The target is a polyketide cyclase from Streptomycetaceae, and the chain shown may be one domain of a longer protein. Enzymes of this family help fold and close polyketide chains into rings.

Target: MVRYVEQVEISASPEAVWAVLTDVQGWRKWTASVELIRILPPAGGSAPSEPTRSFGVDSEAWVKQPKLPGARWRVTVFEPVSSFTWQSQVPGVRSVAAHLLYPHPRGAADPQGTQVTFELRQNGLLAPLAGLLLGRLARRYLAMEAAGLKAYCEAVAPSH

The binder is a nanobody, a single antibody domain that usually grips its target through three loops, CDR1, CDR2 and CDR3. Residues in both proteins are numbered sequentially along the chains shown.

Starting binder: EVQLVESGGGLVQPGGSLRLSCAASGFDIEEYLMSWVRQAPGKGLEWVSYITSFSGNTNYADSVKGRFTISRDNSKNTLYLQMNSLRAEDTASYYCARPGPYYRYFDVWGQGTLVTVSS

The two are predicted to dock like this:
């Protein structure tokens, strides 16, 4: 298993951070680590009378990042204002990206702040090779996501 | 050219309601997080509410939660703020704004519309 973690303290409420974070198609507006995210229609098609599903468990998205091939990610955990996790499978590597929110972060002077943890885990026979070849890029993109989310949330909905 | 134009302000008694509109031109409102920000006379800017791009997730300052509702109509390229149960402390100029990419607070905002809540 290869694991990357970034942690950031954001001076915005957990609800404000969650609203931005879960608008995944908007990520390209605040992080250069994403070129495009597009939420995909449900697999197997939907009956015309079924309501449009909101982004949540089993939602899928196409994610394209610079210098990487596009990949399909499926939401496996969606706990409002708390966490969401999605995963992607390519030959030899299963990637699981988790996003965890803690209201009232430890060590923060601002009681309305949010601590966000970004975790990427990669498993499978080729995960050590992916870590060797792409590990620096993965760390960089996670850092860009954390810093971008902080700057954007603090600009649009500051806790003060 | 990119523009935002607010309207719908006016004088209202405490407990009353107003609906503000923000007409956008030169860009698609659906592709951006859109904000309402206000400035009370002699005070600094106070964030009020936003609606995110695409999914349209909403968020509100604690001072307006339960009283104000942000919405948009993508077909009219227009942002709205429904303000109910208005209080004297809601008196301010209200601006709609498009935050800039990454670290910008605002890269486009309008001229504002004045809301006065007075008995």
């Amino acid at each position: 298993m290869v694991r990357y973690v970034e942690q950031v303290e954001i001076s915005a409420s957990p609800e404000a951070v969650w609203a931005v974070l879960t608008d995944v198609q908007g990520w390209r507006k605040w992080t250069a680590s994403v070129e495009l995210i597009r939420i995909l229609p449900p697999a197997g098609g939907s009956a015309p009378s079924e309501p449009t599903r909101s982004f949540g468990v089993d939602s899928e998205a196409w994610v394209k990042q610079p210098k990487l091939p596009g990949a399909r990610w499926r939401v496996t955990v969606f706990e409002p204002v708390s966490s969401f996790t999605w995963q992607s499978q390519v030959p030899g590597v299963r990637s699981v990206a988790a996003h965890l929110l803690y209201p009232h972060p430890r060590g923060a002077a601002d009681p309305q702040g949010t601590q966000v943890t970004f975790e990427l885990r990669q498993n499978g026979l080729l995960a050590p090779l992916a870590g060797l070849l792409l590990g620096r890029l993965a760390r960089r993109y996670l850092a860009m996501e954390a810093a971008g989310l902080k700057a954007y949330c603090e600009a649009v909905a500051p806790s003060h | 050219e990119v523009q935002l134009v607010e309207s719908g302000g006016g004088l209202v008694q405490p407990g009353g309601s107003l609906r503000l509109s923000c007409a956008a031109s030169g860009f698609d409102i659906e592709e951006y997080l859109m904000s309402w920000v206000r400035q009370a006379p002699g005070k600094g800017l106070e964030w009020v509410s936003y609606i995110t791009s695409f999914s349209g997730n909403t968020n509100y300052a604690d001072s307006v939660k339960g009283r104000f509702t942000i919405s948009r109509d993508n077909s009219k390229n227009t942002l709205y703020l429904q303000m109910n149960s208005l209080r004297a402390e809601d008196t301010a100029s209200y601006y709609c704004a498009r935050p800039g990419p990454y670290y910008r607070y605002f890269d486009v905002w309008g001229q504002g519309t004045l809301v006065t809540v007075s008995s």

The site combines a helical stretch around the target's A16, A19 and V20, the loop residue D23, the nearby Q25 and G26, and a C-terminal patch containing Y152, V156 and A157. In the starting model, the binder's CDR2 does most of the work. Y50 and N57 combine packing with hydrogen bonds to the target's backbone, T52 packs near D23, S53 and S55 hydrogen-bond to D23, and F54 covers Q25 and G26. L33 in CDR1 and P99 in CDR3 reach the C-terminal patch. All structures here are modelled, and every effect on binding is a prediction from those models, not a measurement.

The first variant carries the replacement S55Y in CDR2, exchanging a small polar side chain for a large aromatic one. How does it compare with the parent sequence?

Prediction: Computed binding goes down sharply, so S55 stays. In the parent, S55 hydrogen-bonds to the target's D23 through both its backbone and its side chain, and also packs against it. With Y55 the model finds no placement it can trust. Tyrosine is probably too bulky for a spot that serine fills closely.

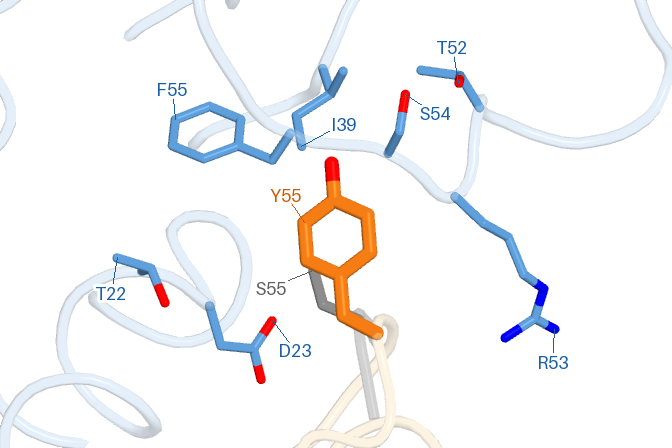
S55Y in close-up, with the old side chain gray, the new one orange and target residues including T22, D23 and I39 blue. The close-ups each come from a single predicted structure, whose polar contacts are dashed; the description keeps to bonds found in a majority of the models.

Next comes F106R, late in CDR3, where a hydrophobic aromatic gives way to a positively charged chain. What does it do?

Prediction: This is a better predicted binder, and F106R joins the parent sequence. Neither F106 nor R106 holds a steady contact with the target. The one visible gain is next door, where the binder's Y105 now packs on the target's K29. That is thin evidence, and the contacts don't really explain the result.

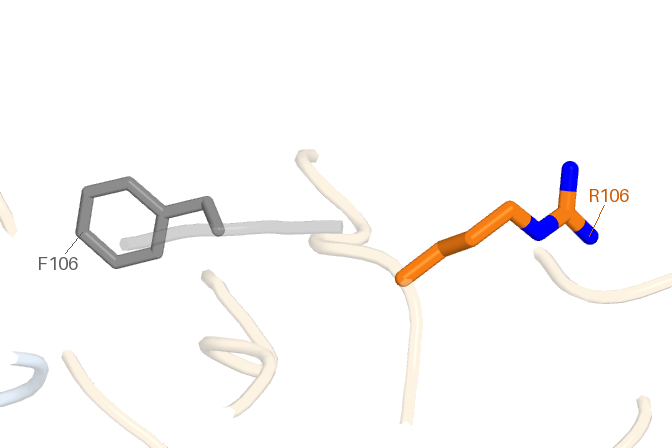
F106R in close-up, with the old binder laid onto the new pose and no target residue near enough to be drawn.

Two replacements now arrive together: E30Y in CDR1, acidic to aromatic, and P99L in CDR3, a rigid side chain to a flexible hydrophobic one. Does the pair help?

Prediction: Predicted binding is improved, and both replacements are carried forward. P99 packs on the target's V156, while L99 packs on both Y152 and V156. Y30 makes only a glancing contact with Q25. R106 also gains a side-chain hydrogen bond to the backbone of V156, though Y105 loses K29. Leucine's greasy reach may suit this patch, but the two changes are not tested apart.

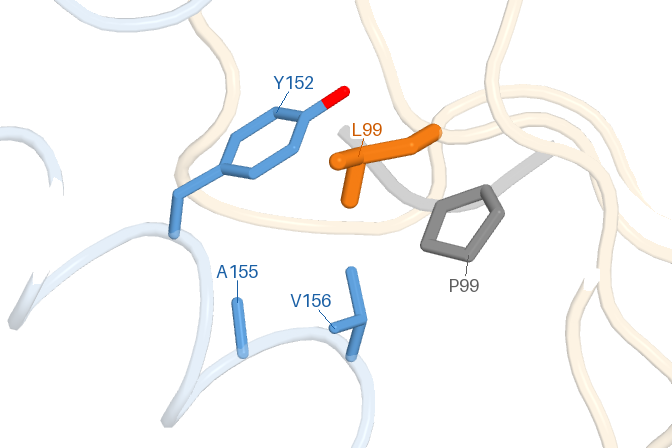
P99L in close-up, with the target's Y152, A155 and V156.

Another pair, T52S and N57S, trims two CDR2 side chains to serine. Can the loop afford it?

Prediction: The pair is predicted to be damaging, by a wide margin, and neither change is kept. T52 packs on the target's A19 and D23. N57 packs on A19, and its side chain hydrogen-bonds to the backbone of A19 and to T22. With both serines in place, no reliable pose emerges. Lost side-chain bulk is a plausible cause, but the variant cannot say which position matters more.

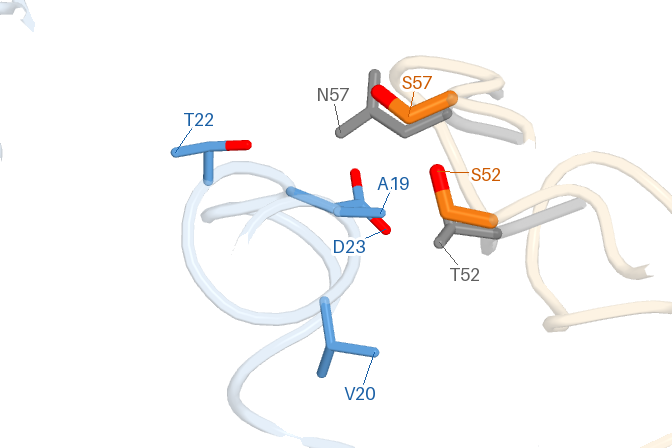
T52S and N57S in close-up, with the target's A19, V20, T22 and D23.

What if R104 in CDR3 becomes lysine, R104K, keeping the positive charge but changing the group that carries it?

Prediction: Predicted binding is essentially unchanged, and the parent sequence keeps R104. Arginine grazes the target's A151 and A155, and lysine grazes only A155, while the binder's Y103 picks up packing on A151. With such light contact at position 104, a small effect is unsurprising.

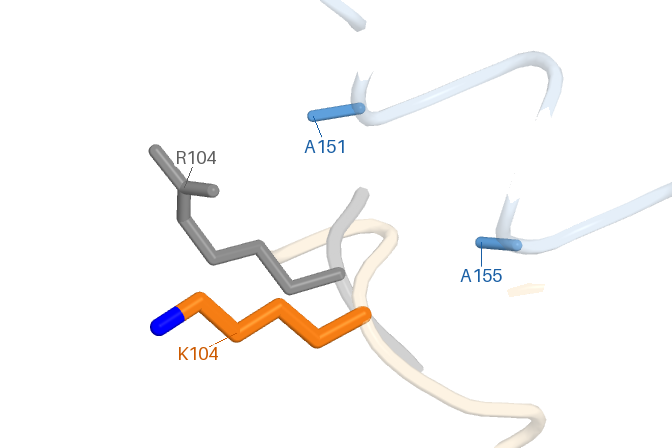
R104K in close-up, with the target's A151 and A155.

Y30F in CDR1 removes a hydroxyl group, and T58D in CDR2 adds a negative charge. What does this double variant do?

Prediction: The combination is predicted to be tolerated, with no real change, and the parent sequence stands. Y30 only brushes the target's Q25, and F30 has no steady contact. Residue 58 lightly touches A19 as either threonine or aspartate. Both positions seem to lie at the edge of the interface, though opposing small effects could also cancel.

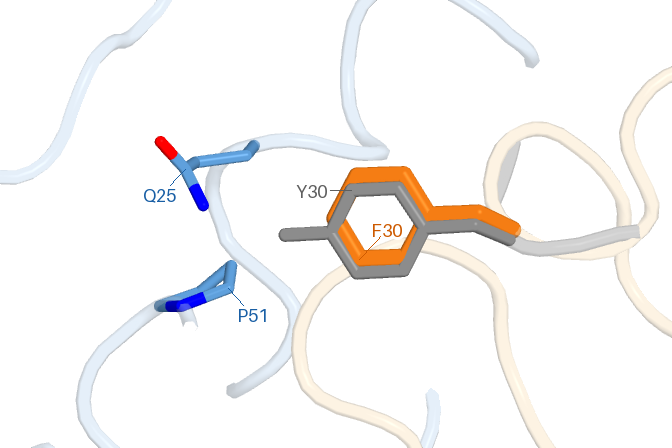
Y30F in close-up, with the target's Q25 and P51.

F54T, at the tip of CDR2, replaces a large aromatic ring with a small, partly polar side chain. Is the ring needed?

Prediction: Computed binding falls steeply, and F54 remains. In the parent, the phenylalanine packs on the target's Q25 and G26. With T54 the model cannot settle on a dependable pose. Threonine is probably too small to cover the same surface.

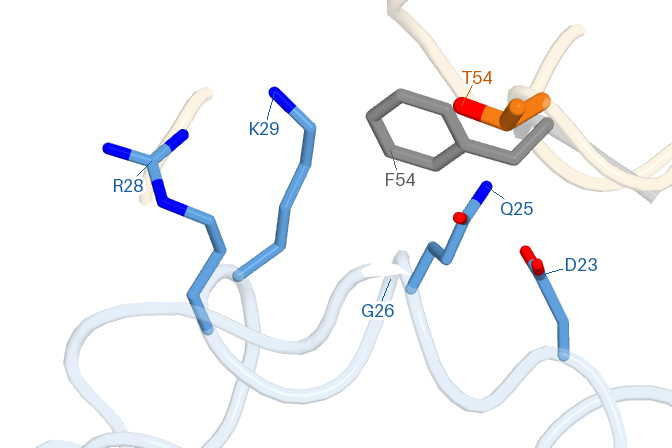
F54T in close-up, with target residues including D23, Q25, G26 and K29.

L33I in CDR1 is a subtle exchange, since the two side chains have the same atoms and differ only in branching. Is it neutral?

Prediction: Far from it: the variant is a much poorer predicted binder, so L33 is retained. L33 packs on the target's Y152 and V156, whereas I33 keeps only Y152. New contacts appear elsewhere, including a hydrogen bond from the backbone of G100 to Y152 and packing of Y102 on T31, yet they do not compensate. The shape of the side chain, rather than its greasiness, may be what counts.

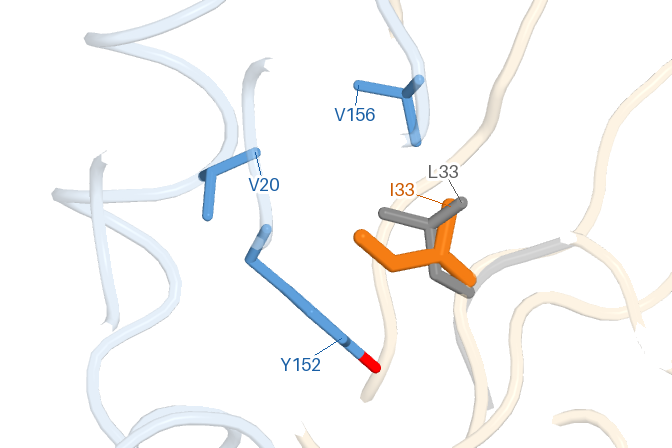
L33I in close-up, with the target's V20, Y152 and V156.

Y105P in CDR3 swaps a flexible aromatic side chain for proline, which stiffens the backbone. What follows?

Prediction: The replacement is predicted to be advantageous, and P105 enters the parent sequence. Residue 105 has no steady target contact before or after. Around it, W47 gains packing on the target's P158, T52 on V20 and L99 on A155, while W47 and R106 each lose a hydrogen bond to the backbone of V156. A stiffer loop might favor this arrangement, but the contacts alone do not prove it.

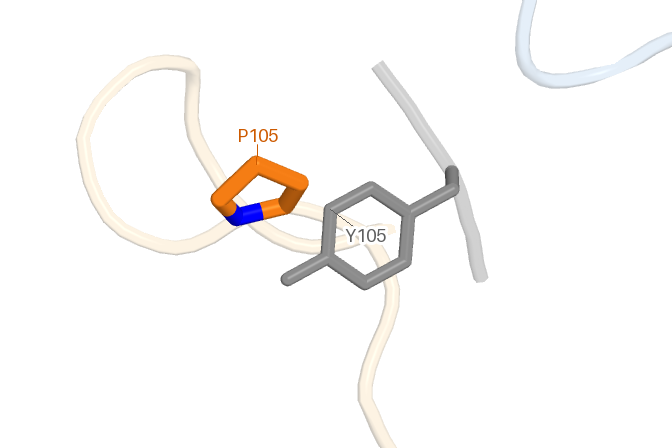
Y105P in close-up, with the old binder laid onto the new pose and no target residue near enough to be drawn.

Position 54 returns with F54I, which is larger and more hydrophobic than threonine but not aromatic. Is greasiness enough?

Prediction: Apparently not, as predicted binding is greatly reduced and F54 stays. I54 still packs on the target's Q25 but loses G26, and a new hydrogen bond from T52 to D23 does not rescue it. Together with F54T, this suggests that the broad, flat ring is what suits this surface.

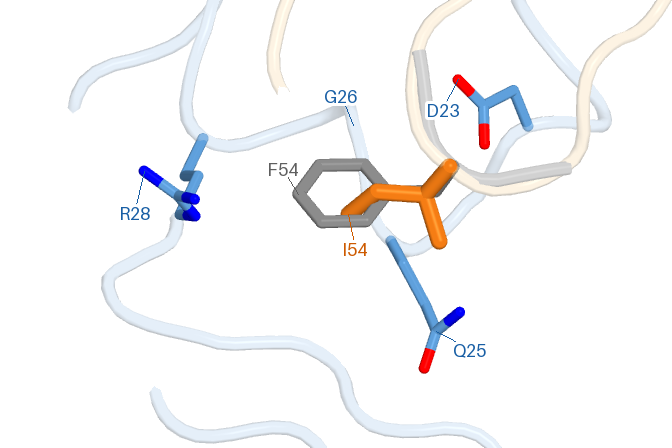
F54I in close-up, with the target's D23, Q25, G26 and R28.

E31W in CDR1 trades a negative charge for the largest aromatic side chain. How does it fare?

Prediction: Very poorly by computation, and E31 is kept. The backbone of residue 31 hydrogen-bonds to the target's K29 in both versions, so that bond cannot account for the drop. T52 gains a hydrogen bond to D23, but L99 loses A155 and P101 loses K29. Losing an acidic group near the basic R28 and K29 may contribute.

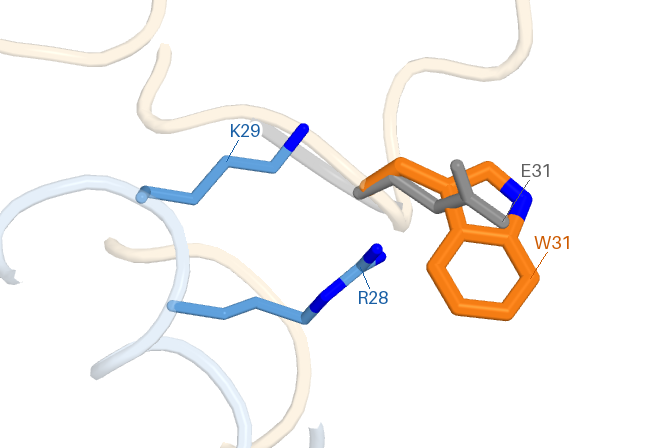
E31W in close-up, with the target's R28 and K29.

G100E puts a charged side chain where CDR3 has none. Does the loop accommodate it?

Prediction: Predicted binding is reduced, plainly though not drastically, and G100 remains. Glycine grazes the target's Y152, and E100 has no steady contact. Nearby, L99 loses both Y152 and A155 and T52 loses V20, while P101 gains those same two C-terminal residues and Y50 gains A157. The added bulk probably shifts the loop.

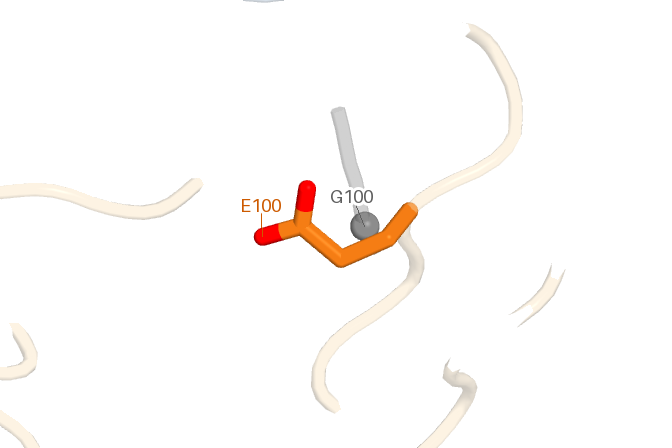
G100E in close-up, with no target residue near enough to be drawn.

The next variant combines Y32D in CDR1, aromatic to acidic, with T52L in CDR2, which is larger and fully hydrophobic. What is the outcome?

Prediction: The double replacement is predicted to be severely damaging, and neither half is adopted. Y32 lightly touches the target's K29, and T52 packs on A19, V20 and D23. No trustworthy pose remains afterward. An acidic residue near K29 might look attractive on charge alone, but it does not save this pair, and the blame cannot be divided.

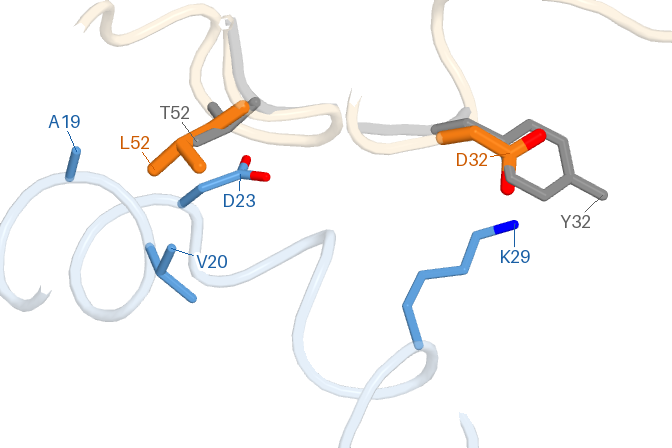
T52L and Y32D in close-up, laid onto the earlier design's pose, with the target's A19, V20, D23 and K29.

N57L and T58I make two neighboring CDR2 residues more hydrophobic. Does that suit the helix they face?

Prediction: Computed binding drops heavily, so N57 and T58 stay. L57 still packs on the target's A19 but gives up the hydrogen bonds to A19's backbone and to T22. I58 loses its faint touch on A19. N59 gains a hydrogen bond to the backbone of E15, while Y50 and T52 lose V20. Leucine's side chain cannot form hydrogen bonds, a likely part of the cost.

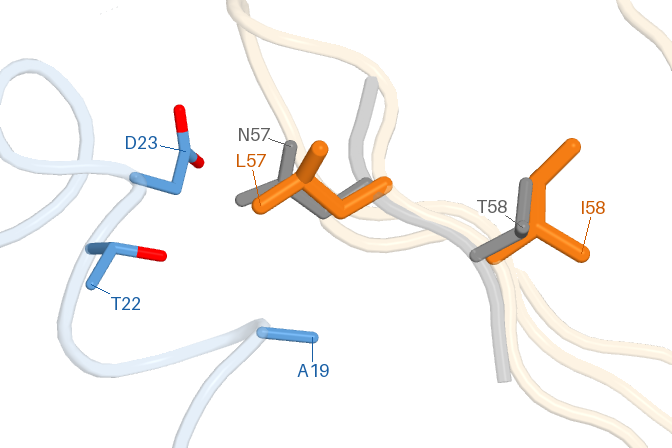
N57L and T58I in close-up, with the target's A19, T22 and D23.

T52N in CDR2 adds polarity, and L99V in CDR3 shortens a hydrophobic side chain. Can the two work together?

Prediction: This is a far poorer predicted binder, and the parent sequence is unchanged. N52 hydrogen-bonds to the backbone of the target's A19 and packs on D23, but no longer packs on A19 or V20. V99 keeps Y152 and exchanges A155 for V156. Meanwhile, N57 loses both of its hydrogen bonds. The new polar side chain may disturb its neighbor, though the paired change leaves this uncertain.

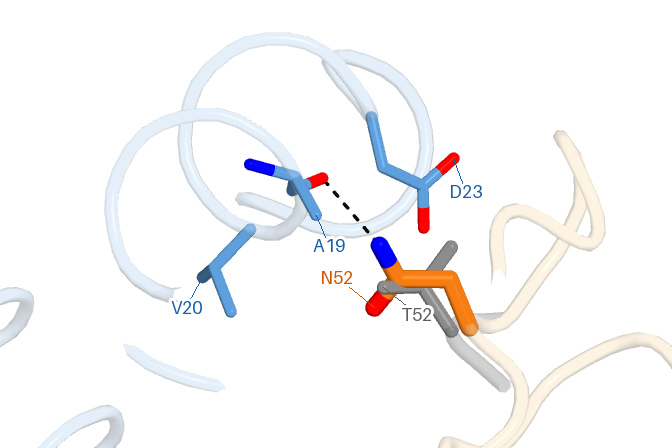
T52N in close-up, with the target's A19, V20 and D23.

T52M tests position 52 alone, with a long, flexible hydrophobic side chain. Does it hold?

Prediction: No, modelled binding again falls far below the parent, and T52 is kept. M52 still packs on all three of threonine's partners, the target's A19, V20 and D23. The losses lie elsewhere: Y50's hydrogen bond to the backbone of A16, L33's packing on Y152 and E31's backbone bond to K29. A new salt bridge from E31 to R28 does not offset them. The longer side chain may push its surroundings out of place.

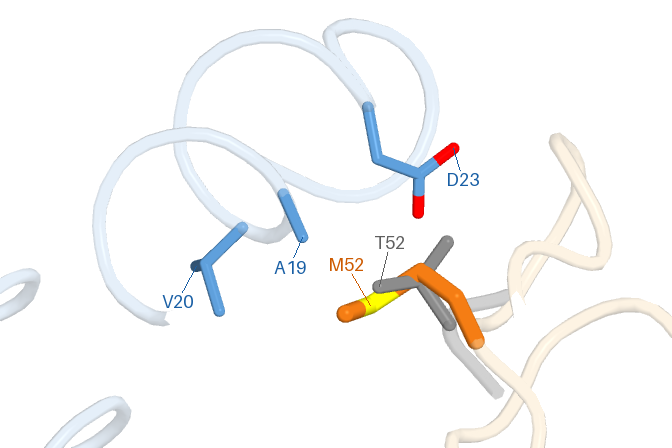
T52M in close-up, with the target's A19, V20 and D23.

S53R in CDR2 replaces a small polar residue with a long, positively charged one. Could the charge find a partner in D23?

Prediction: The model gives no sign of it, as predicted binding is markedly reduced and S53 stays. The serine hydrogen-bonds to the target's D23 through both backbone and side chain. With R53, no pose can be relied on. Arginine's size is a likely obstacle in this closely fitted turn.

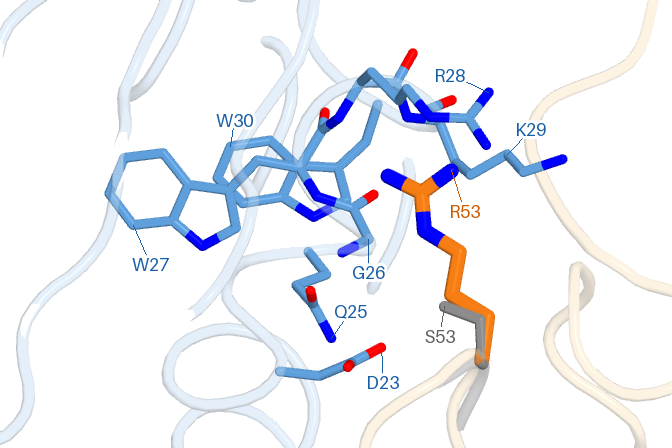
S53R in close-up, laid onto the earlier design's pose, with target residues including D23, Q25, K29 and W30.

The best predicted design is therefore the parent sequence carrying E30Y, P99L, Y105P and F106R. Its computed binding is far better than the starting binder's, and its modelled interface is confident.

Final binder: EVQLVESGGGLVQPGGSLRLSCAASGFDIYEYLMSWVRQAPGKGLEWVSYITSFSGNTNYADSVKGRFTISRDNSKNTLYLQMNSLRAEDTASYYCARLGPYYRPRDVWGQGTLVTVSS

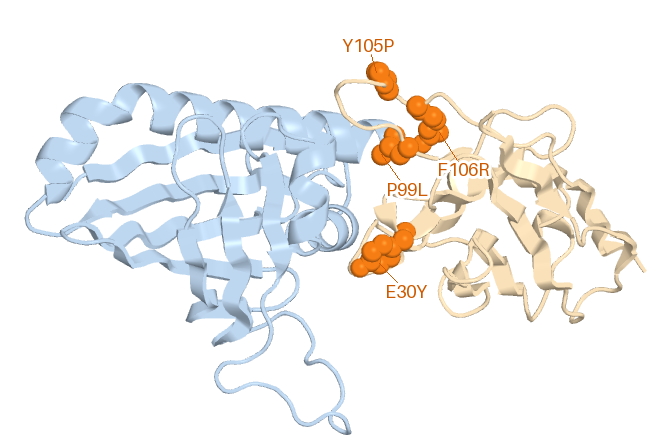
The whole final complex, with the target pale blue, the binder pale orange and the side chains that differ from the start as orange spheres.

What does this target want from a binder? The predictions favor a CDR2 left largely intact. At 53 and 55, they favor small serines that hydrogen-bond to the target's D23, and the bulky replacements tried there fare badly. At 54, they favor an aromatic ring over Q25 and G26, since neither threonine nor isoleucine substitutes for it. Position 52 favors threonine: methionine fails alone, while serine, leucine and asparagine fail only in pairs, so their individual costs are unknown. Asparagine at 57 appears valuable for its hydrogen bonds, again with the caution that both of its replacements come with partners.

Against the C-terminal patch, the predictions favor leucine at 33 and seem to favor it at 99, although position 99 is never tested alone. Glutamate at 31 is preferred to tryptophan, and glycine at 100 to glutamate. Proline at 105 and arginine at 106 help without steady contacts of their own, a reminder that residues beside an interface can matter. Positions 30 and 104 look more forgiving of similar side chains. Above all, avoid bulk near D23, and do not count on a new contact to repay the loss of a well-fitted one.